The target is bacterial small ribosomal subunit protein uS15.

Target sequence: MEKARKEQLIREYATHEGDTGSPEVQVALLTERINHLNEHLKEHKKDHHSRRGLLMMVGKRRGLLNYLKEHDIERYRSLIKRLGLRK

Starting nanobody, numbered sequentially along the chain: QVQLQESGGGLVQAGGSLRLSCTTSGFTSSTDVVSWFRQAPGEEREFVGAIILKYDLMDYADSVKGRFTISRDNAKNTFYLQMNSLKTEDTAVYYCAKTDDDYGPPRPGNYDYWGQGTQVTVSS

Here is the predicted structure of the unmutated complex.
Amino acid sequence: MEKARKEQLIREYATHEGDTGSPEVQVALLTERINHLNEHLKEHKKDHHSRRGLLMMVGKRRGLLNYLKEHDIERYRSLIKRLGLRK
Amino acid sequence: QVQLQESGGGLVQAGGSLRLSCTTSGFTSSTDVVSWFRQAPGEEREFVGAIILKYDLMDYADSVKGRFTISRDNAKNTFYLQMNSLKTEDTAVYYCAKTDDDYGPPRPGNYDYWGQGTQVTVSS
């Protein structure tokens, strides 16, 4: 992920000034990385190291989303809508 | 109209193999997750493994990793659980379940649709 793009996502999803580590920021960064790695794997189907990495990132995003859902349902709903993760 | 139906359960000796099927209908092409759970008598439902359809990723509980494999046949709308090197502690009712979010945790309460279950009994 490019540095400028990472900084853009951090600013866009920050919940307060200086926020670099909230669930919202982490999920946004993970979603970008997940999408990029998934596209890579379409052309490198036998890259088992990257596939394992994708599994770990999907699991981490899932854990953060569940934490947010359990502790602040309105933040959770807003985040999944903004990221297009809601059906 | 989402439906899941398990089949293929039965009695098998320890060390043997068995393949379960989960026939499905009404699925969308989005971020569906299909998981296998199992429940032994007197126990809570336990995560066995999942396939995250959007990414073609499989994840397994540590207790079955290396012995169980999830696969699918899109032409038959069917998911499989191949169980090898079966142990008596694998005895349980096995369920397939679905959620339509790729962020679903491996807990029963996060799954929206369930099959009725199929009994697997592993004898010593």

All structures and outcomes here are computed predictions, and none has been tested at the bench.

The first round changes the nanobody's Asp32 to Lys, in CDR1, and predicted binding is essentially unchanged. The starting design has no reliable placement on the target, and reversing this charge does not give it one. The starting sequence remains the template, the design on which the next substitutions are made.

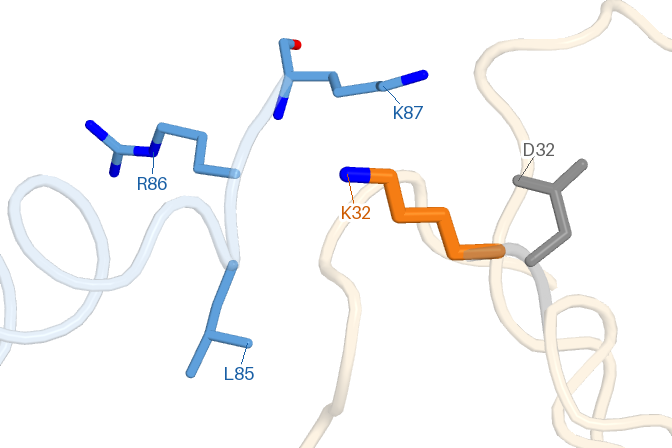
Asp32 to Lys, with the old side chain in gray, the new one in orange, and target Leu85, Arg86 and Lys87 in blue. Dashes in these pictures mark polar contacts in a single prediction; the discussion ignores those that don't recur across predictions.

Round two changes Ile52 to Leu and Lys54 to Arg, both in CDR2, and the pair is favored by the calculation. The nanobody now takes up a defined position, with its Leu52 grazing target Val58 and Arg62, and its Arg54 just reaching target Asn38. Such light contacts hardly explain the gain, and neither conservative substitution can be credited alone. Both enter the template.

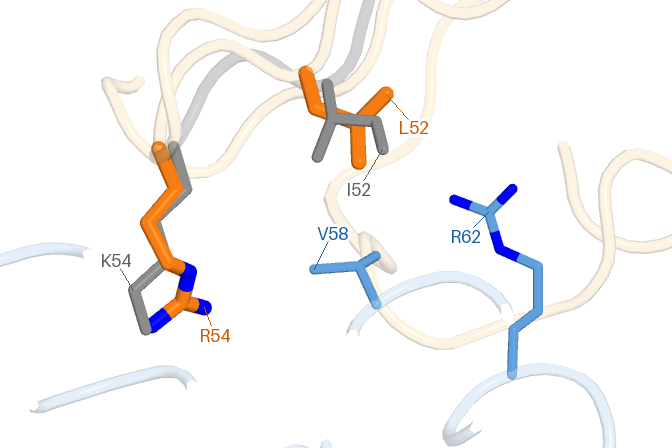
Ile52 to Leu and Lys54 to Arg, with target Val58 and Arg62.

Round three takes Pro105 to Glu in CDR3, and predicted binding is weaker. The proline rests against target Arg62 and Asn66, whereas with glutamate the placement becomes uncertain. An acid beside an arginine looks reasonable, but in this template the loop may depend on proline's restraint of the backbone.

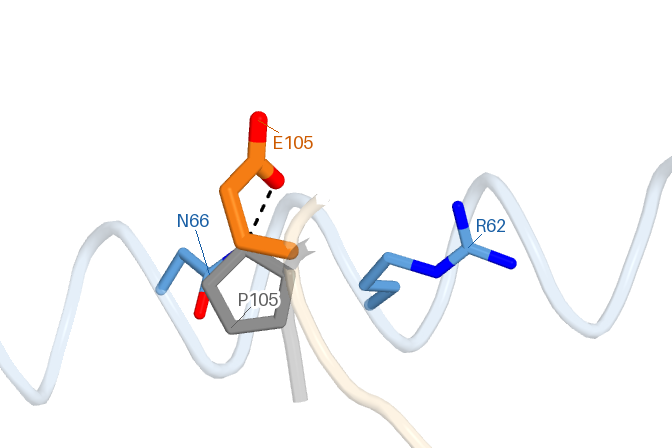
Pro105 to Glu, with target Arg62 and Asn66.

Round four combines Arg54 to Glu with Tyr103 to Phe, which is expected to reduce affinity greatly. In the template, CDR3's Tyr103 lies against target Leu65, Ile80, Leu85 and Arg86, while binder Arg54 only skims target Asn38. The variant has no dependable binding mode. Either the lost hydroxyl or the reversed charge could be responsible.

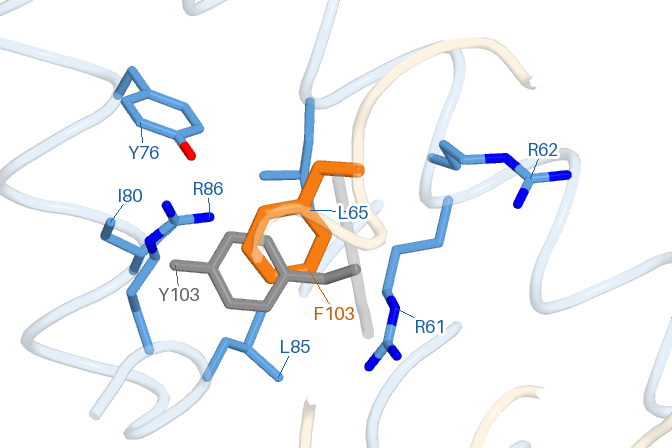
Tyr103 to Phe, with target residues including Leu65, Ile80, Leu85 and Arg86.

In round five, Pro105 to Gly and Gly109 to Glu are together strongly disfavored by the calculation. The proline ring that meets target Arg62 and Asn66 is gone, and the complex is no longer well defined. Binder Gly109 has no lasting contact to lose. Either change could disturb the shape of CDR3, since one adds backbone freedom and the other removes it.

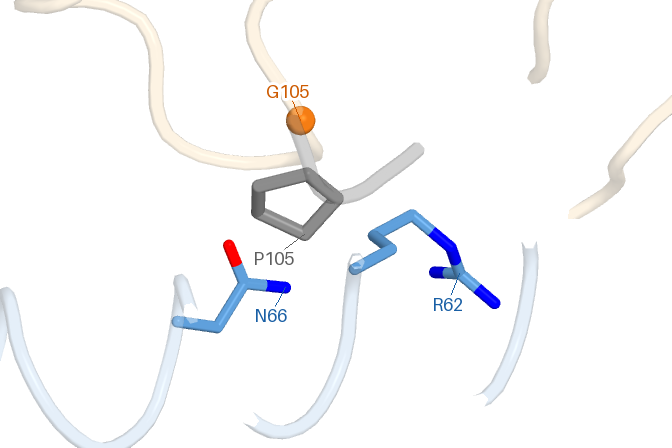
Pro105 to Gly, with target Arg62 and Asn66.

Round six changes Tyr55 to Met in CDR2, and predicted binding is much weaker. The tyrosine sits against target Ile34, Asn38, Leu54 and Val58, hydrogen bonds to target Arg61, and makes a backbone hydrogen bond with target Arg51. With methionine, the nanobody finds no settled position. A flexible, nonpolar chain probably cannot replace a ring that covers this helical surface while also offering a polar tip.

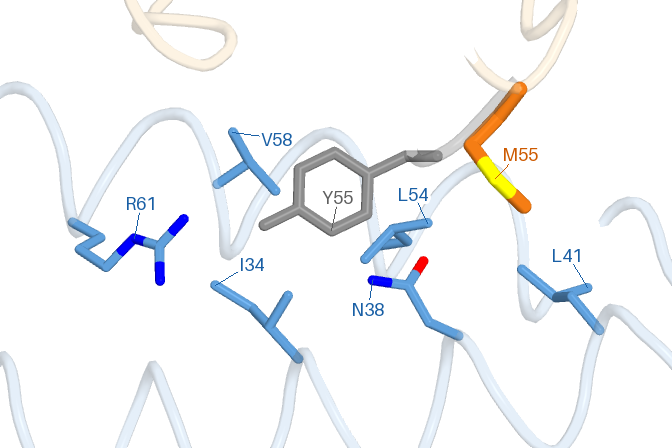
Tyr55 to Met, with target Ile34, Asn38, Leu41, Leu54, Val58 and Arg61.

Asp100 to Asn and Asp102 to Asn make up round seven, and the calculation strongly disfavors them. In the template, binder Asp100 has no persistent partner and Asp102 only brushes target Val58 and Arg62, yet the variant cannot be placed reliably. These sparse contacts do not explain the loss, though the CDR3 acids may complement a site rich in basic residues or help shape the loop.

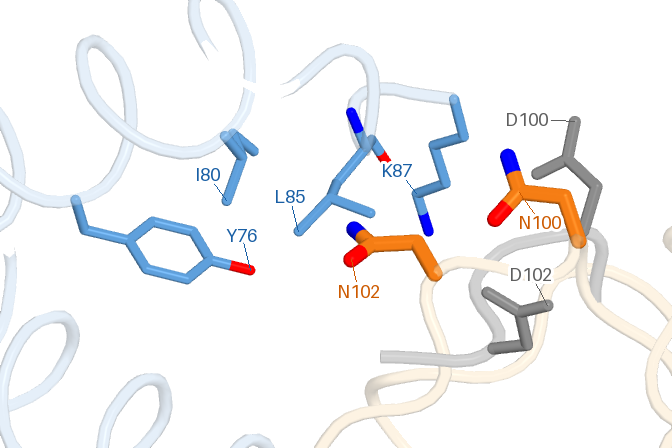
Asp100 to Asn and Asp102 to Asn, superimposed on the template's placement, with target Tyr76, Ile80, Leu85 and Lys87.

Round eight changes Pro106 to Leu in CDR3 and is expected to enhance affinity. Where proline scarcely reaches target Arg62, leucine settles against it, and binder Asp102 gains a backbone hydrogen bond with the same arginine. The longer side chain plausibly covers the arginine's aliphatic stem, and the loop may adjust around it. Leu106 joins the template.

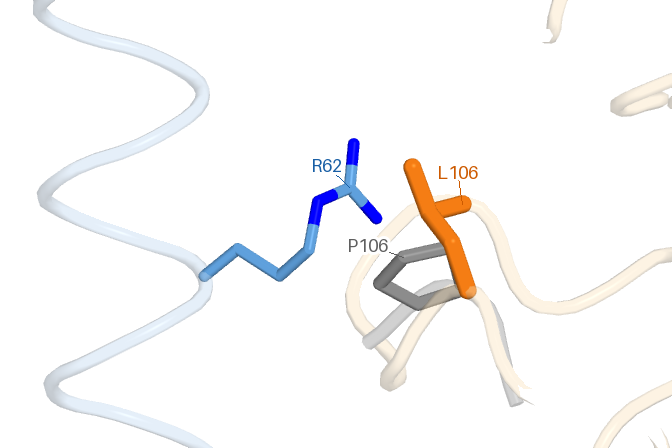
Pro106 to Leu, with target Arg62.

With Gly104 to Tyr in round nine, predicted binding falls sharply. This CDR3 glycine makes a backbone hydrogen bond with target Arg62, and the tyrosine variant has no clear docking position. The close approach of the main chain may leave little room for a ring, or may require a conformation that glycine adopts most easily.

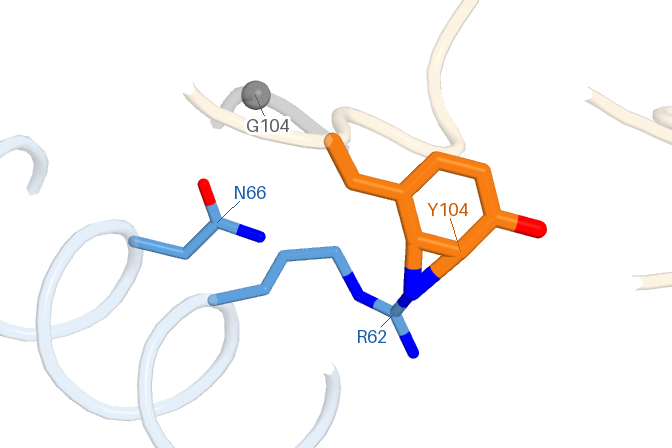
Gly104 to Tyr, with target Arg62 and Asn66.

Round ten takes Gly104 to His, which is disfavored by the calculation. Histidine leans on target Arg62, but the backbone hydrogen bonds from binder positions 104 and 102 to that arginine disappear. Binder Tyr103 trades target Leu85 for Arg62, and binder Pro105 leaves target Asn66. A new salt bridge from binder Asp32 to target Lys87 and a contact from binder Asp102 to target Leu85 apparently do not compensate, so glycine stays.

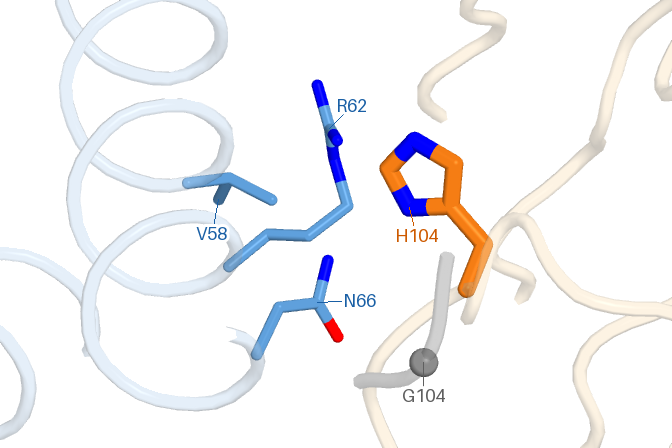
Gly104 to His, with target Val58, Arg62 and Asn66.

Round eleven makes Pro105 to Glu on the current template, and predicted binding is much stronger. Proline here contacts only target Asn66, whereas glutamate lies along both Arg62 and Asn66, although binder Asp102 loses its backbone hydrogen bond with target Arg62. The negative charge may suit this basic surface, but no salt bridge is seen. The same substitution is disfavored in round three, and the only sequence difference is Leu106, so its effect depends on its neighbor. Glu105 is carried forward.

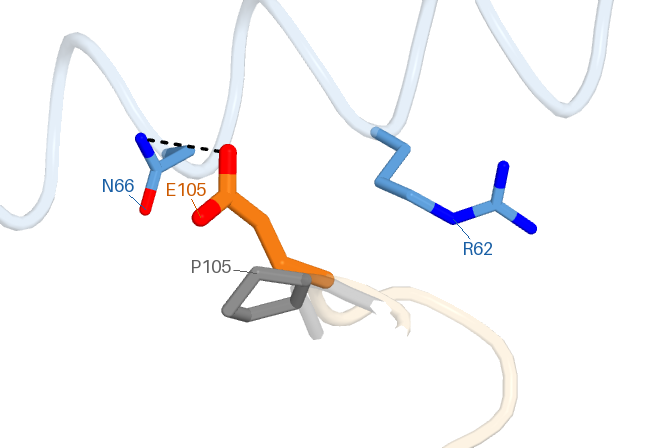
Pro105 to Glu, with target Arg62 and Asn66.

Round twelve pairs Tyr55 to Ser with Asp56 to Gln, and a large loss of affinity is expected. Both original residues make backbone hydrogen bonds with target Arg51, and the tyrosine also engages target Ile34, Asn38, Val58 and Arg61. The variant has no well-defined interface. Loss of the ring is a likely cause, given round six, but the glutamine may contribute.

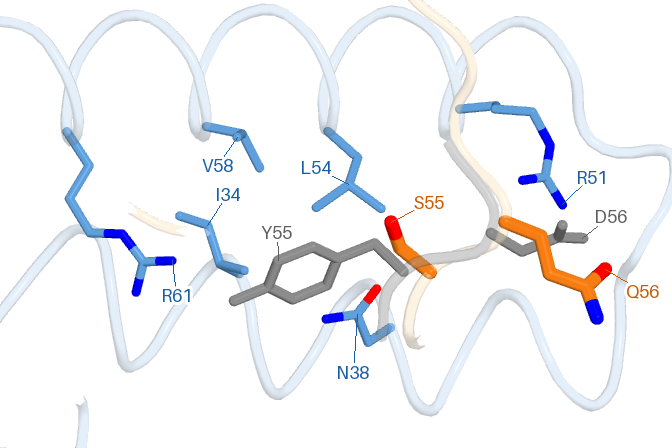
Tyr55 to Ser and Asp56 to Gln, with target Ile34, Asn38, Arg51, Leu54, Val58 and Arg61.

In round thirteen, Arg54 to Lys and Leu106 to Ile make predicted binding much weaker. The lysine lightly contacts target Asn35 and Asn38 in place of Asn38 and Leu85, and the isoleucine still meets target Arg62. Binder Leu57 gains contact with target Arg51, and binder Tyr103 a hydrogen bond to the backbone of target Leu85. However, binder Glu105 now sits near target Glu70. That repulsion may contribute, as might isoleucine's branching close to the backbone, but the two substitutions cannot be separated.

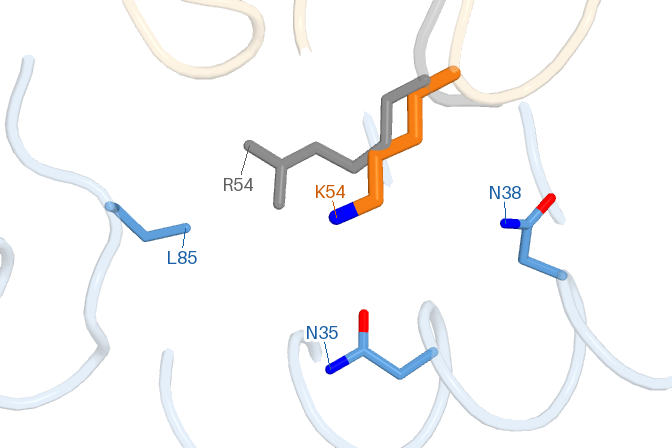
Arg54 to Lys, with target Asn35, Asn38 and Leu85.

Round fourteen changes Thr31 to Asp in CDR1 and is expected to reduce affinity. Threonine only grazes target Lys87, while aspartate makes fuller contact without forming a salt bridge. The contacts do not account for the loss, and threonine is retained.

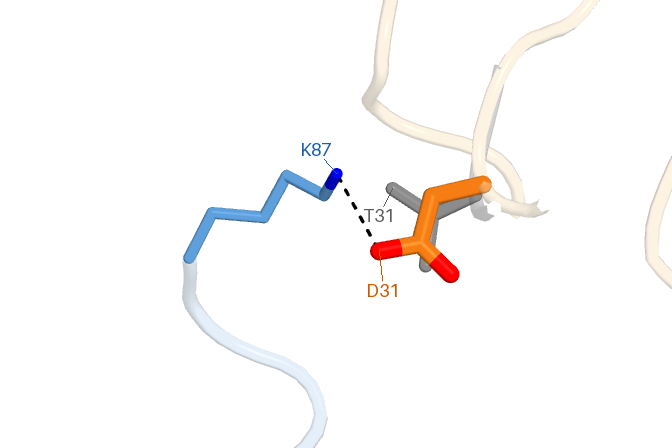
Thr31 to Asp, with target Lys87.

Glu105 to Thr, in round fifteen, is strongly disfavored by the calculation. Glutamate's contacts with target Arg62 and Asn66 shrink to a glancing touch on Arg62. Binder Tyr103 also loses target Ile80, although binder Leu57 picks up target Arg51. The shorter, neutral side chain seems to seat CDR3 less well, whether for want of reach or of charge.

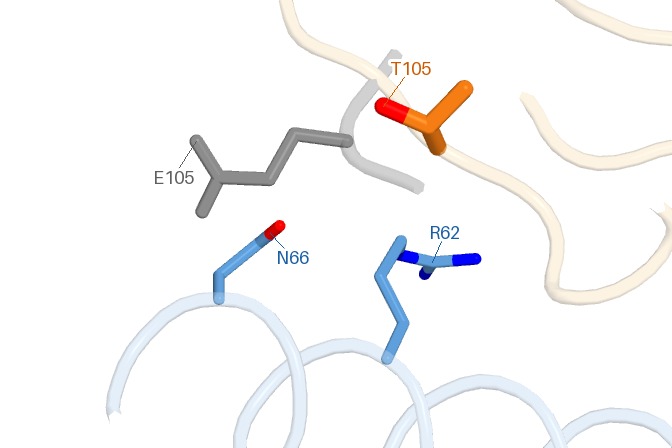
Glu105 to Thr, with target Arg62 and Asn66.

Round sixteen takes Leu57 to Trp in CDR2, and predicted binding drops steeply. The leucine nestles against target Leu54 and Leu55, an aliphatic match on the face of a helix. With tryptophan, no reliable complex emerges, suggesting that the indole is too bulky for this spot despite being hydrophobic.

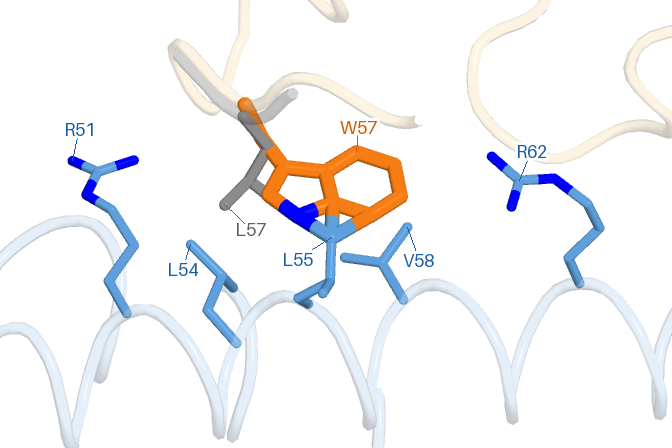
Leu57 to Trp, with target Arg51, Leu54, Leu55, Val58 and Arg62.

Round seventeen combines Tyr55 to Leu and Tyr103 to Arg, and the pair is expected to reduce affinity greatly. The rings covering the target patches around Ile34 and Val58 and around Leu65 and Ile80 are both removed, and the placement becomes uncertain. Leucine cannot supply a side-chain hydrogen bond to target Arg61, and arginine probably suits a greasy patch beside target Arg86 poorly. Their separate costs are unknown.

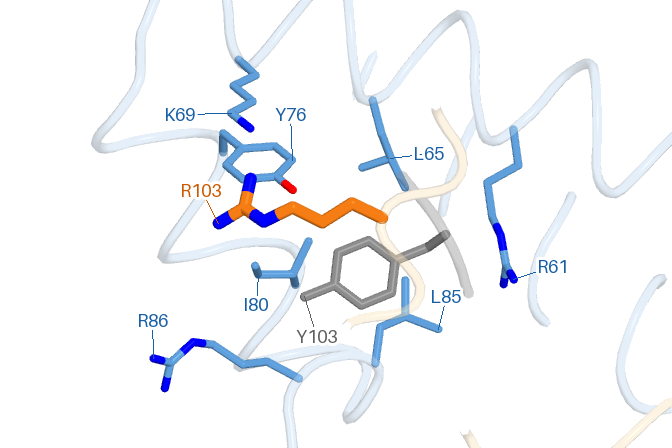
Tyr103 to Arg, superimposed on the template's placement, with target residues including Leu65, Ile80, Leu85 and Arg86.

Round eighteen changes Leu52 to Phe, leaving predicted binding about the same. Both side chains make only marginal contact with target Val58 and Arg62, so the position appears to tolerate extra bulk without profiting from it. The template keeps leucine.

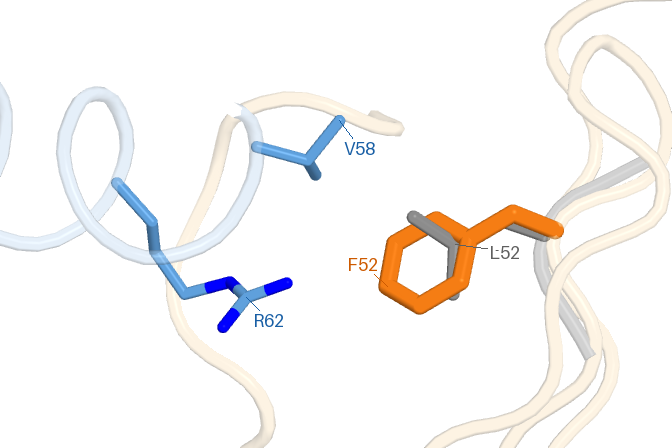
Leu52 to Phe, with target Val58 and Arg62.

The best design overall is the template from round eleven, carrying Ile52 to Leu, Lys54 to Arg, Pro105 to Glu and Pro106 to Leu. Its interface is confidently modelled, and its predicted binding is much stronger than that of the starting nanobody.

Final sequence: QVQLQESGGGLVQAGGSLRLSCTTSGFTSSTDVVSWFRQAPGEEREFVGAILLRYDLMDYADSVKGRFTISRDNAKNTFYLQMNSLKTEDTAVYYCAKTDDDYGELRPGNYDYWGQGTQVTVSS

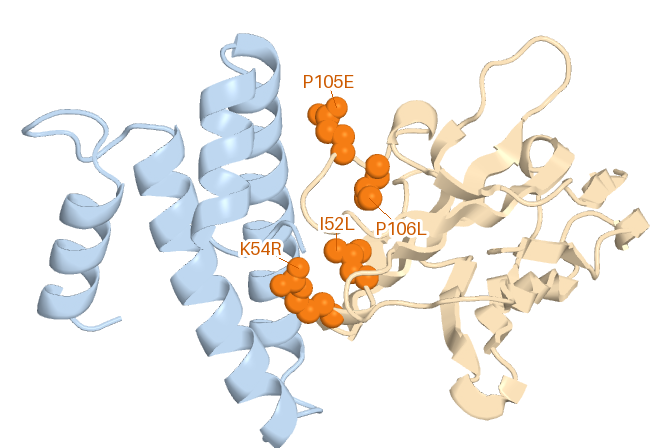
The whole final complex, with the target in pale blue, the binder in pale orange and the side chains that differ from the start as orange spheres.

Against this target, the predictions favor a binder that covers hydrophobic patches with tyrosines and meets the surrounding basic residues with acids and backbone hydrogen bonds. In CDR2, that means Tyr55 on target Ile34, Asn38 and Val58, bonded to target Arg61, and a medium-sized aliphatic residue, Leu57, on target Leu54 and Leu55. Binder Asp59 also meets target Leu55, while binder positions 55 and 56 make backbone hydrogen bonds with target Arg51. Binder Leu52 and Arg54 are favored as a pair, though position 52 also accepts phenylalanine.

In CDR3, the predictions favor Tyr103 on target Leu65, Ile80, Leu85 and Arg86, followed by Gly104, Glu105 and Leu106 gathered around target Arg62. The glutamate is favored with leucine beside it and disfavored with proline there. At the target's C-terminus, Lys87 takes a salt bridge from binder Asp100 and a hydrogen bond from binder Ser29.

On the binder, the calculation argues against replacing Tyr55, putting a ring at 104, enlarging Leu57 to tryptophan, shortening Glu105 to threonine or placing aspartate at 31. It also disfavors neutralizing Asp100 and Asp102 together and, on the evidence of paired substitutions only, replacing Tyr103 or Arg54.